# Mutating a nanobody against HypA

The surface that this nanobody covers on HypA, a nickel metallochaperone for hydrogenase maturation from Actinomycetota, is made of a loop and a short helix near the N-terminus, together with neighbouring strands and turns. All structures here are computer models, and every effect on binding is predicted from them rather than measured.

The target sequence is: MEALRLDGNAAAGLLSEVFAGEVTTAVGTCDSCGAVEAVGAIHVYMAAGTVLRCPHCEAVVMKVVTDGERIWMDLRGLRTLELAS

The starting nanobody is: QVQLVESGGGSVQAGGSLRLSCAASGQTSSISLVGWFRQAPGKEREGVAALIWSNGKTYYADSVKGRFTVSLDNAKNTVYLQMNSLKPEDTALYYCAALVPERRPSGYRELFNYWGQGTQVTVSA

The two are predicted to dock like this:
Amino acid sequence: MEALRLDGNAAAGLLSEVFAGEVTTAVGTCDSCGAVEAVGAIHVYMAAGTVLRCPHCEAVVMKVVTDGERIWMDLRGLRTLELAS
Amino acid sequence: QVQLVESGGGSVQAGGSLRLSCAASGQTSSISLVGWFRQAPGKEREGVAALIWSNGKTYYADSVKGRFTVSLDNAKNTVYLQMNSLKPEDTALYYCAALVPERRPSGYRELFNYWGQGTQVTVSA
Repeated sequence: MEALRLDGNAAAGLLSEVFAGEVTTAVGTCDSCGAVEAVGAIHVYMAAGTVLRCPHCEAVVMKVVTDGERIWMDLRGLRTLELAS
Repeated sequence: QVQLVESGGGSVQAGGSLRLSCAASGQTSSISLVGWFRQAPGKEREGVAALIWSNGKTYYADSVKGRFTVSLDNAKNTVYLQMNSLKPEDTALYYCAALVPERRPSGYRELFNYWGQGTQVTVSA
């Protein structure tokens, strides 16, 4: 069980590098429960990689892993992600 | 390029206090997040506390909330972990770690990409 809970604001530096831009104000919709939240409010856990969970139901919405050459992302828990353009 | 050096570990009786220091050097203006982690023998490493470098917002594991305090001295580029009301269960090797955002992520598998060598904390009953 993960003991330390962070949020999208704590992970903002990593997320901005992954998405080549600011995403903490982006709005995500959890596929499991339908909750709509800013990425900055999403719960972030340190595990094998970075795990993002819905702040309402704790379902995994995203996982990010890197080996230094490639970034692997699992997005199946995220129904939509609305980015500013 | 950031280097982290922990200090302040030691042995203490239950109920006692210790303050750990994490001195950061190199391009410290690039640090976005600093965390304290610990690993007891035979257990997985776990996060203890974290602090956002730019604004001082803090995060704590439930097991240490109210007993541990993380803080930053910007003038010294040093992050502290004040540990009060120590319990034998707090015995572990404590690590300081930093998140330094890089334009293209490379070479790391975890959120924190720079790590210190660790400092031992032993709490006797």

Residues are numbered sequentially along each chain, without an antibody numbering scheme. Each trial mutates the current lead, the best design so far, and is compared with it. The first lead is the starting nanobody, which the modelling cannot place reliably on the target.

## Trial 1: L99W

L99W in the binder's CDR3 weakens predicted binding. Tryptophan offers more nonpolar surface than leucine but also needs more room. Neither version docks convincingly, so no particular contact explains the result, and Leu99 stays.

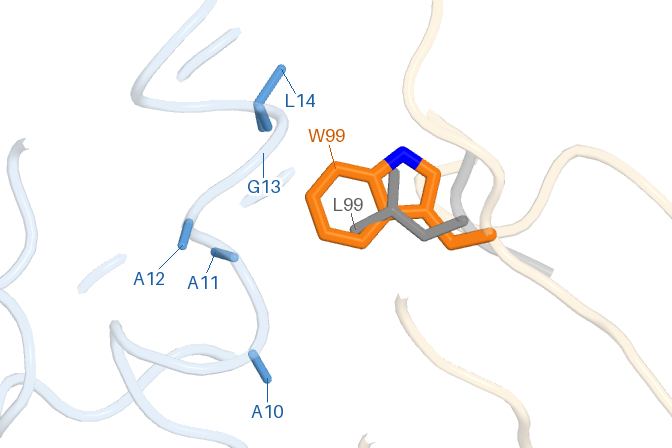
L99W is shown near target residues Ala10 to Leu14, with the old side chain gray, the new one orange and the target's residues blue. Dashes in these pictures mark polar contacts in a single prediction; the text counts only contacts that most of the models share.

## Trial 2: Y59L/R104I/G107M

If you make Y59L/R104I/G107M, predicted binding goes down. Aliphatic side chains replace an aromatic ring in CDR2 and a charged residue and a flexible glycine in CDR3. The placement remains uncertain, no single mutation can be blamed, and all three are dropped.

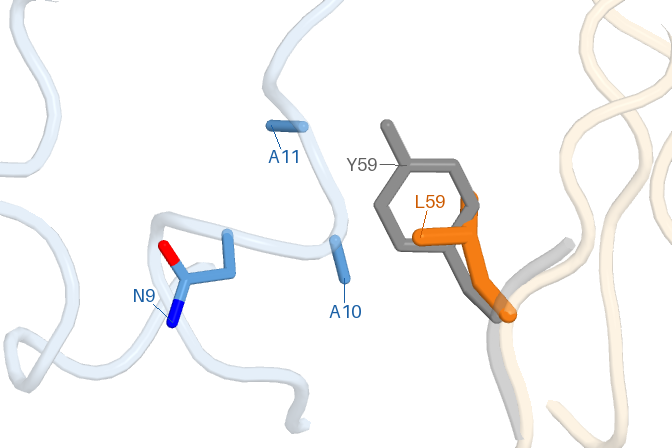
Y59L is shown near target Asn9, Ala10 and Ala11, with the old binder laid onto the new pose.

## Trial 3: L99I/R103L/P105S

L99I/R103L/P105S makes modelled binding weaker. These CDR3 mutations move a side-chain branch, remove a positive charge and release a proline's backbone constraint. There is still no dependable interface to interpret, and the starting design remains the current lead.

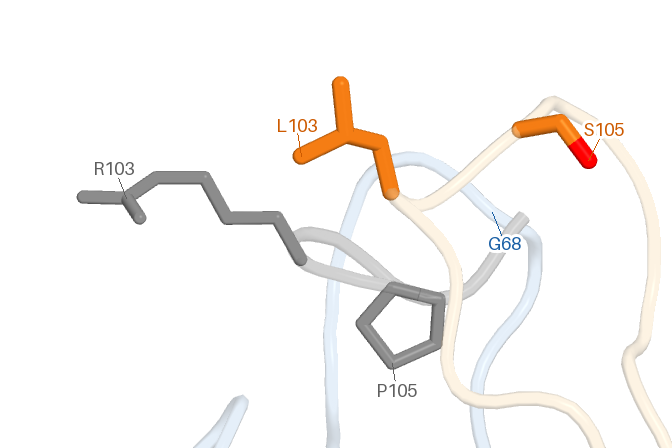
P105S and R103L are shown with target Gly68, the old binder laid onto the new pose.

## Trial 4: S32H/R103N

The likely effect of S32H/R103N is that predicted binding gets stronger. A credible pose now emerges, with the binder's His32, in CDR1, grazing Ala12 and Gly13 of the target helix. Asn103, in CDR3, has no consistent partner. Histidine reaches farther than serine and may help seat the binder, but the two mutations are not tested apart. Both are carried forward.

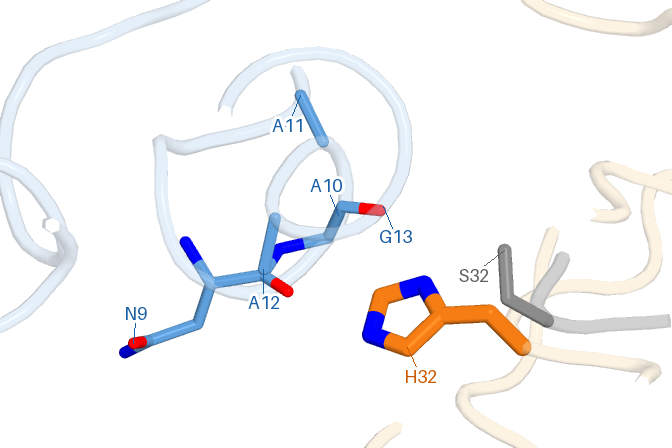
S32H is shown beside target residues Asn9 to Gly13.

## Trial 5: H32Y/N103R/E110T

With H32Y/N103R/E110T, the binder is expected to bind far less tightly. Of the replaced residues, only His32 touches the target consistently, and the variant loses its defined pose. Tyrosine may be too long beside the helix, although the restored Arg103 or the new Thr110 could also be responsible. The lead is unchanged.

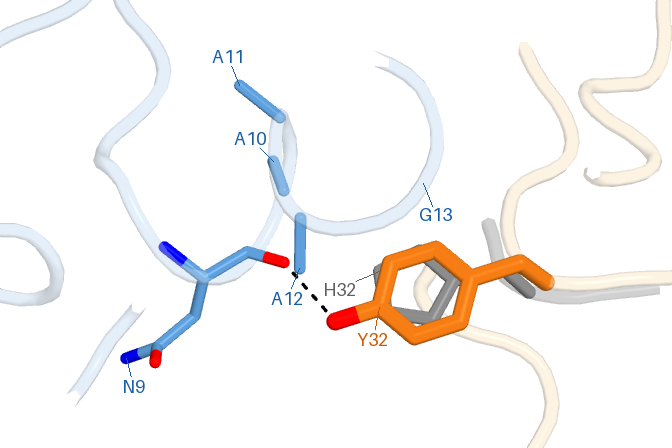
H32Y is shown beside target residues Asn9 to Gly13.

## Trial 6: Y59W

After Y59W, the modelled binder holds the target far more loosely than the current lead does. The binder's Tyr59 lies against target Leu6, Asp7 and Ala10 and hydrogen-bonds to Asp7, whereas the tryptophan variant cannot be placed reliably. This single mutation suggests that aromatic character is not enough: tyrosine's size and hydroxyl probably both suit the site. Tyr59 stays.

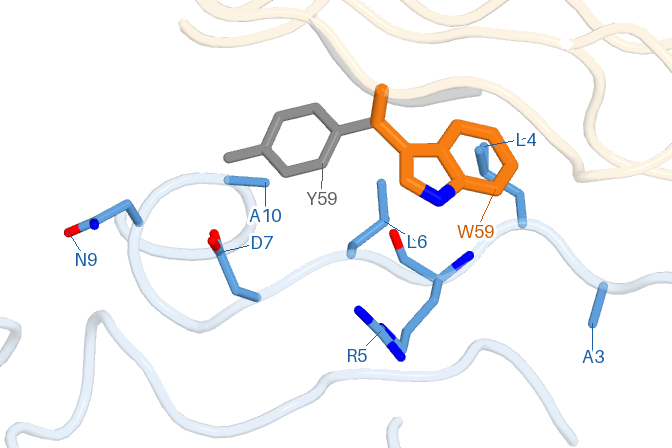
Y59W is shown near target Leu6, Asp7 and Ala10, with the variant laid onto the earlier design's pose.

## Trial 7: Y108I/F112D

Y108I/F112D in CDR3 greatly weakens predicted binding. In the lead, Tyr108 hydrogen-bonds to the backbone of target Gly49, and Phe112 rests on target Met46. The variant has no settled pose and is discarded. A charged aspartate is a poor partner for methionine's nonpolar side chain, a plausible cause that this pair cannot isolate.

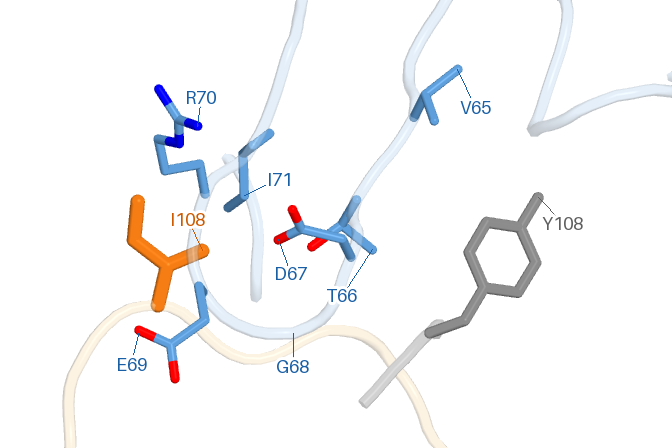
Y108I is shown near target residues Val65 to Ile71, with the variant laid onto the earlier design's pose.

## Trial 8: P101N

If you make P101N, predicted binding goes down. The binder's Pro101 sits against target Gly13, where the absence of a side chain lets a ring approach the helix closely. With asparagine the docking becomes uncertain, perhaps because this version of CDR3 relies on the ring's fit or rigidity. Proline is retained.

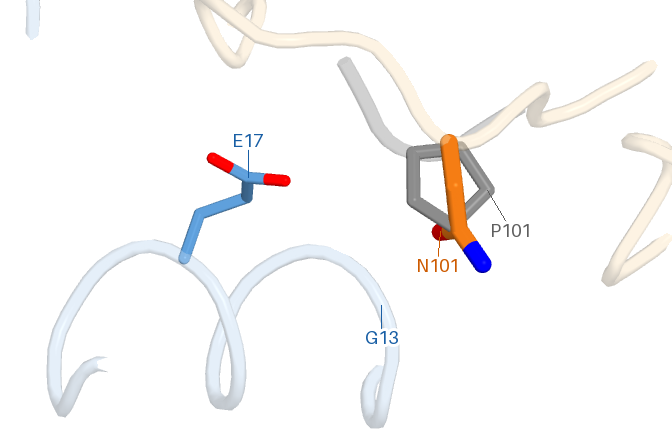
P101N is shown with target Gly13 and Glu17.

## Trial 9: G107K/L111N

G107K/L111N makes modelled binding much weaker. The binder's Gly107 forms a main-chain hydrogen bond with target Gly68, while its Leu111 nestles among target Ala11, Leu14 and Met46. Lysine could crowd the first site, and asparagine brings a polar amide to the oily second one. Either might account for the loss of a reliable pose, and neither is kept.

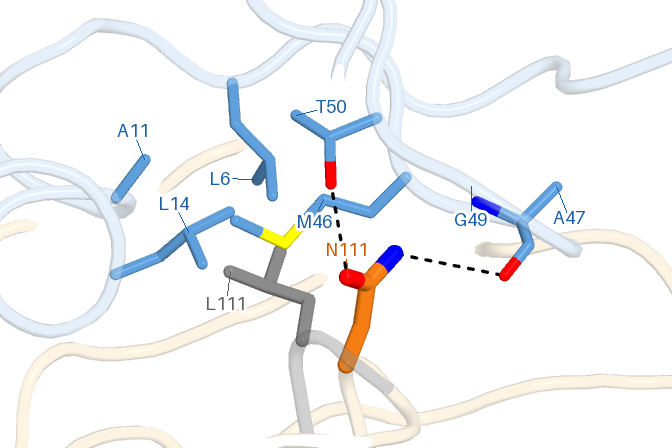
L111N is shown among target residues including Ala11, Leu14 and Met46.

## Trial 10: E102G

The likely effect of E102G is that predicted binding gets stronger. Binder residue 102 hydrogen-bonds to target Glu17 through its backbone, so the bond survives removal of the side chain. Glycine may relieve repulsion between two glutamates or let the loop bend more comfortably. The gain comes even though the binder's Arg109 loses its contact with target Leu14 and its salt bridge to Glu17. Gly102 joins the lead.

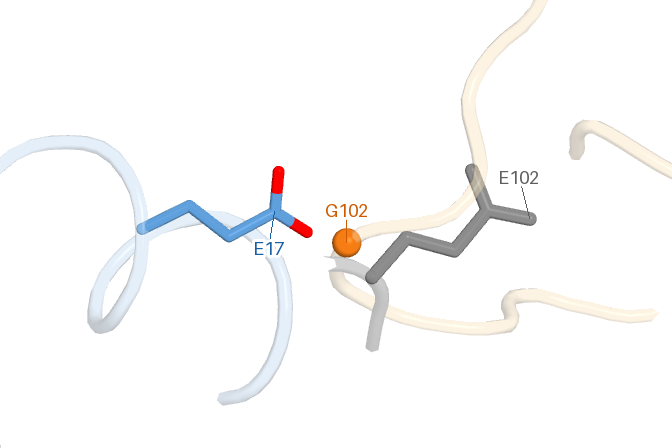
E102G is shown with target Glu17.

## Trial 11: L33V

With L33V, the binder is expected to bind less tightly. Leu33 in CDR1 leans on target Ala10, and the valine variant has no well-defined placement. Both side chains are hydrophobic, but valine is shorter and may fail to reach alanine's small methyl group. Leu33 stays.

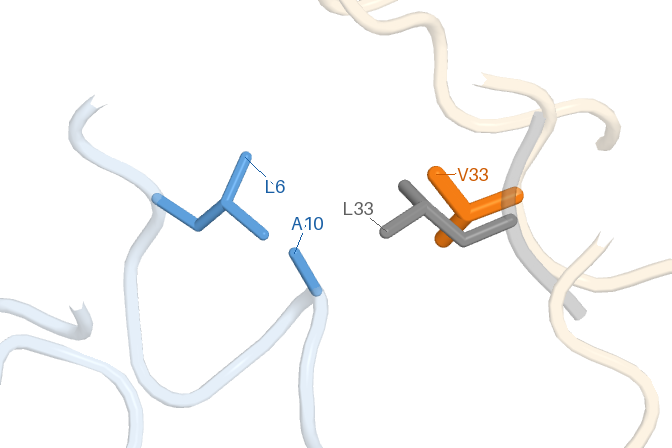
L33V is shown with target Leu6 and Ala10.

## Trial 12: P101K

After P101K, the modelled binder holds on far more loosely than the current lead does. Pro101 now lies against both Gly13 and Glu17 of the target. Lysine might seem a natural partner for that glutamate, yet no dependable pose results. A nearby opposite charge apparently cannot make up for the ring in this loop, and the mutation is dropped.

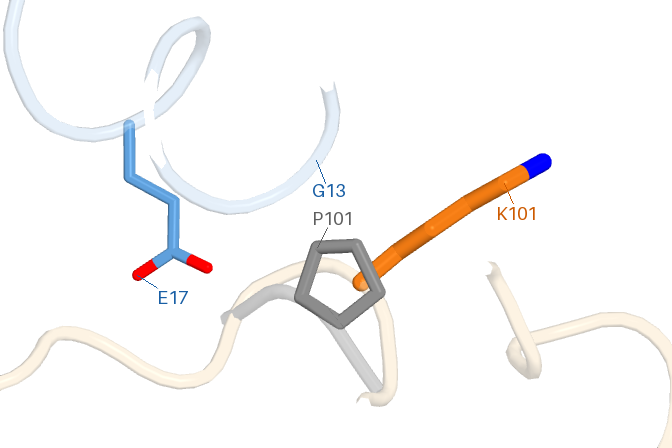
P101K is shown with target Gly13 and Glu17, the variant laid onto the earlier design's pose.

## Trial 13: I52V/Y59M/S106G

I52V/Y59M/S106G in the binder greatly weakens predicted binding. In the lead, Ile52 covers target Asn9 and Ala10, Tyr59 bonds to Asp7, and Ser106 skims Asp67 and Glu69. Valine shortens the first side chain, methionine lacks the hydroxyl of the second, and glycine loosens CDR3. The pose becomes uncertain, with no way to divide the blame, and the lead stands.

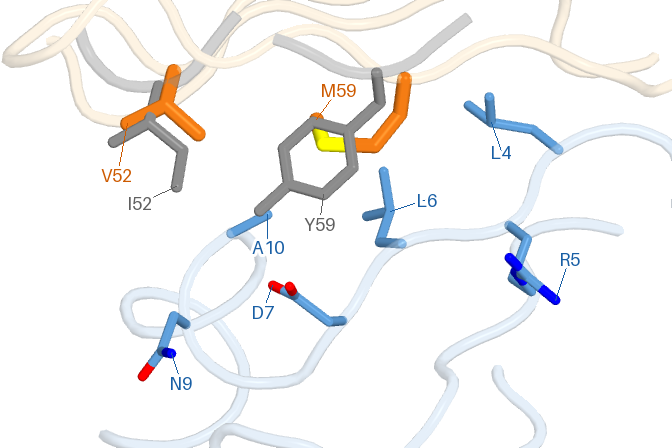
Y59M and I52V are shown near target Leu6, Asp7, Asn9 and Ala10.

## Trial 14: I52V/P101N

If you make I52V/P101N, predicted binding goes down sharply. The pair alters two contacts with the target, Ile52 at Asn9 and Ala10 and Pro101 at Gly13 and Glu17, and leaves no convincing pose. P101N is already unfavorable alone in an earlier lead, so the cost of I52V itself remains unknown. Both are discarded.

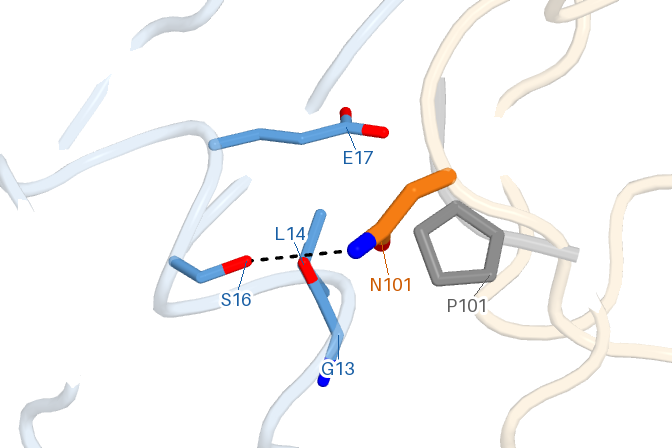
P101N is shown with target Gly13, Leu14, Ser16 and Glu17.

## Trial 15: Y108A

Y108A makes modelled binding stronger. In the current lead, the binder's Tyr108 only brushes target Thr66, Asp67 and Gly68, and alanine still brushes the first two. The gains appear nearby: binder Arg104 settles against Thr66 and Asp67, and Arg109 against Val65. Removing a bulky, little-used ring probably lets its neighbours approach. Ala108 is carried forward.

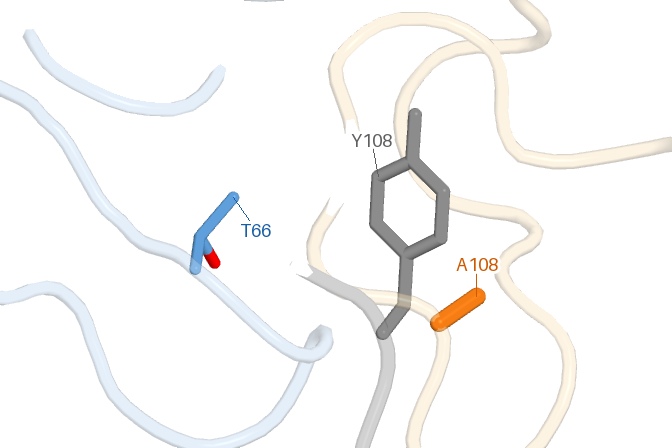
Y108A is shown with target Thr66.

## Trial 16: E110N

The likely effect of E110N is that predicted binding gets much weaker. The binder's Glu110 rests on target Met46, which the shorter asparagine hardly reaches. Binder His32, Pro101 and Arg104 also lose their packing with target Gly13, Glu17 and Thr66, respectively. New hydrogen bonds, from His32 to the backbone of Asn9 and Ala10 and from Gly107 to that of Asp67, apparently do not compensate. Glu110 stays.

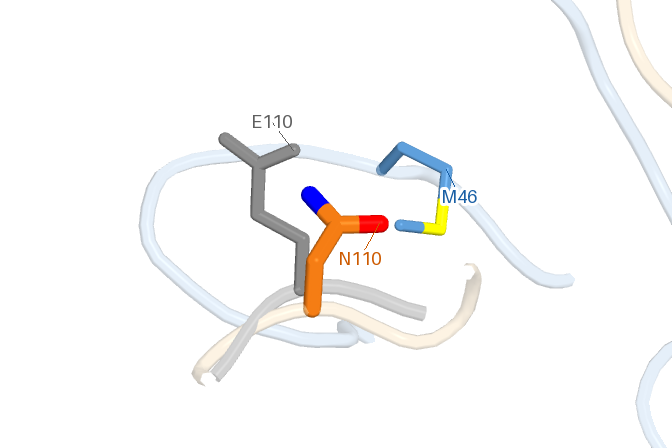
E110N is shown with target Met46.

## Trial 17: R109S

With R109S, the binder is expected to bind about as tightly. Arg109 lies against target Val65, whereas serine makes only glancing contact with Gly49 and Thr66, and binder Arg104 slips off Asp67. These lost contacts seem to contribute little here. With no clear gain, the lead keeps its arginine.

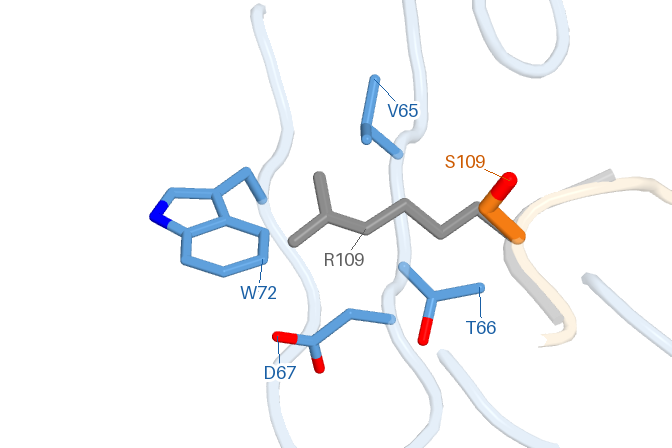
R109S is shown with target Val65, Thr66, Asp67 and Trp72.

## Trial 18: L99G

After L99G, the modelled binder holds on more tightly than the current lead does. Leu99 touches target Gly13, while glycine makes no lasting contact. Binder Arg109 moves from target Val65 to Thr66, Arg104 leaves Asp67, and Glu110 no longer rests on Met46. These contacts do not explain the gain. Extra room or flexibility at the base of CDR3 might, which would also fit the earlier result with tryptophan. Gly99 is kept.

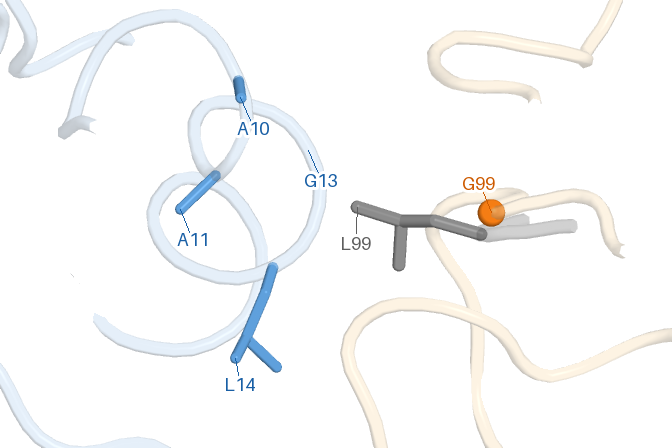
L99G is shown near target Ala10, Ala11, Gly13 and Leu14.

## Trial 19: V100I/P101E/E110N

V100I/P101E/E110N in CDR3 strengthens predicted binding, and the pose shifts. The mutated side chains touch the target only lightly: position 100 moves from Glu17 to Gly13 and Leu14, position 101 gives up its close fit against Gly13 and Glu17 and just grazes Gly13, and position 110 moves from Gly49 to Leu14 and Thr66. Binder Gly102 trades its bond to Glu17 for backbone hydrogen bonds to Gly13 and Ser16, and framework Ala61 meets target Ala3.

All three mutations are kept, though none can be credited alone. E110N and other replacements of Pro101 are unfavorable in earlier leads, so these positions probably depend on the surrounding loop. Glu110, for example, has already lost its packing against Met46 before this trial.

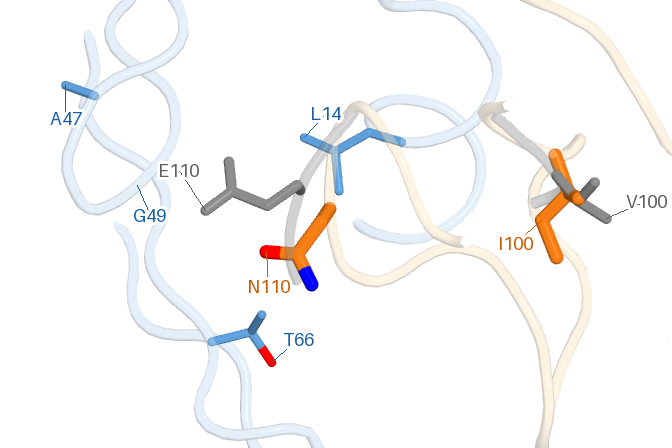
E110N and V100I are shown with target Leu14, Ala47, Gly49 and Thr66.

## The resulting design

The best design overall carries S32H/L99G/V100I/P101E/E102G/R103N/Y108A/E110N. It is predicted to bind far more strongly than the starting nanobody, and its interface is modelled with confidence.

Its sequence is: QVQLVESGGGSVQAGGSLRLSCAASGQTSSIHLVGWFRQAPGKEREGVAALIWSNGKTYYADSVKGRFTVSLDNAKNTVYLQMNSLKPEDTALYYCAAGIEGNRPSGARNLFNYWGQGTQVTVSA

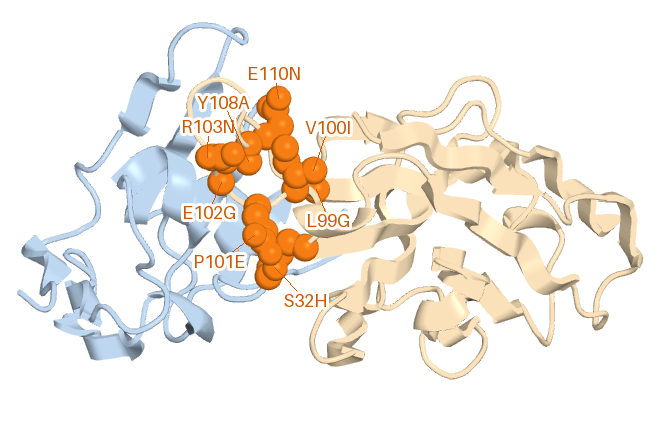
The whole final complex is shown with the target pale blue, the binder pale orange and the side chains that differ from the start as orange spheres.

## What the predictions favor against HypA

The predictions favor nonpolar cover around target Met46. Binder Leu111 contacts it along with Ala11, Leu14, Val44 and Thr50, while Phe112 and the framework residues Phe37 and Trp115 close around the methionine. Nearby, binder Arg109 lies against target Thr66 and Ile71, although serine serves about as well in an earlier lead.

At the target's N-terminal loop and the start of its helix, the models favor a close fit with specific polar partners. Binder Tyr59 covers Leu6 and Ala10 and hydrogen-bonds to Asp7, which also forms a salt bridge with binder Lys57. The binder's aliphatic Leu33 and Ile52 enclose Ala10, and its His32 bonds to the backbone of Asn9 and Ala10 while resting on Ala12.

Farther along the helix, the binder's main chain supplies the hydrogen bonds, from Gly102 to target Gly13 and Ser16 and from Asn103 to Glu17. Small residues at binder positions 99, 102 and 108 each improve predicted binding, probably by letting CDR3 settle.

The changes to avoid are added bulk at 99, tryptophan at 59, a shorter side chain at 33 and, on evidence from combined mutations only, polar residues at 111 or 112. At 101 and 110, the predictions favor judging a substitution together with the rest of the loop.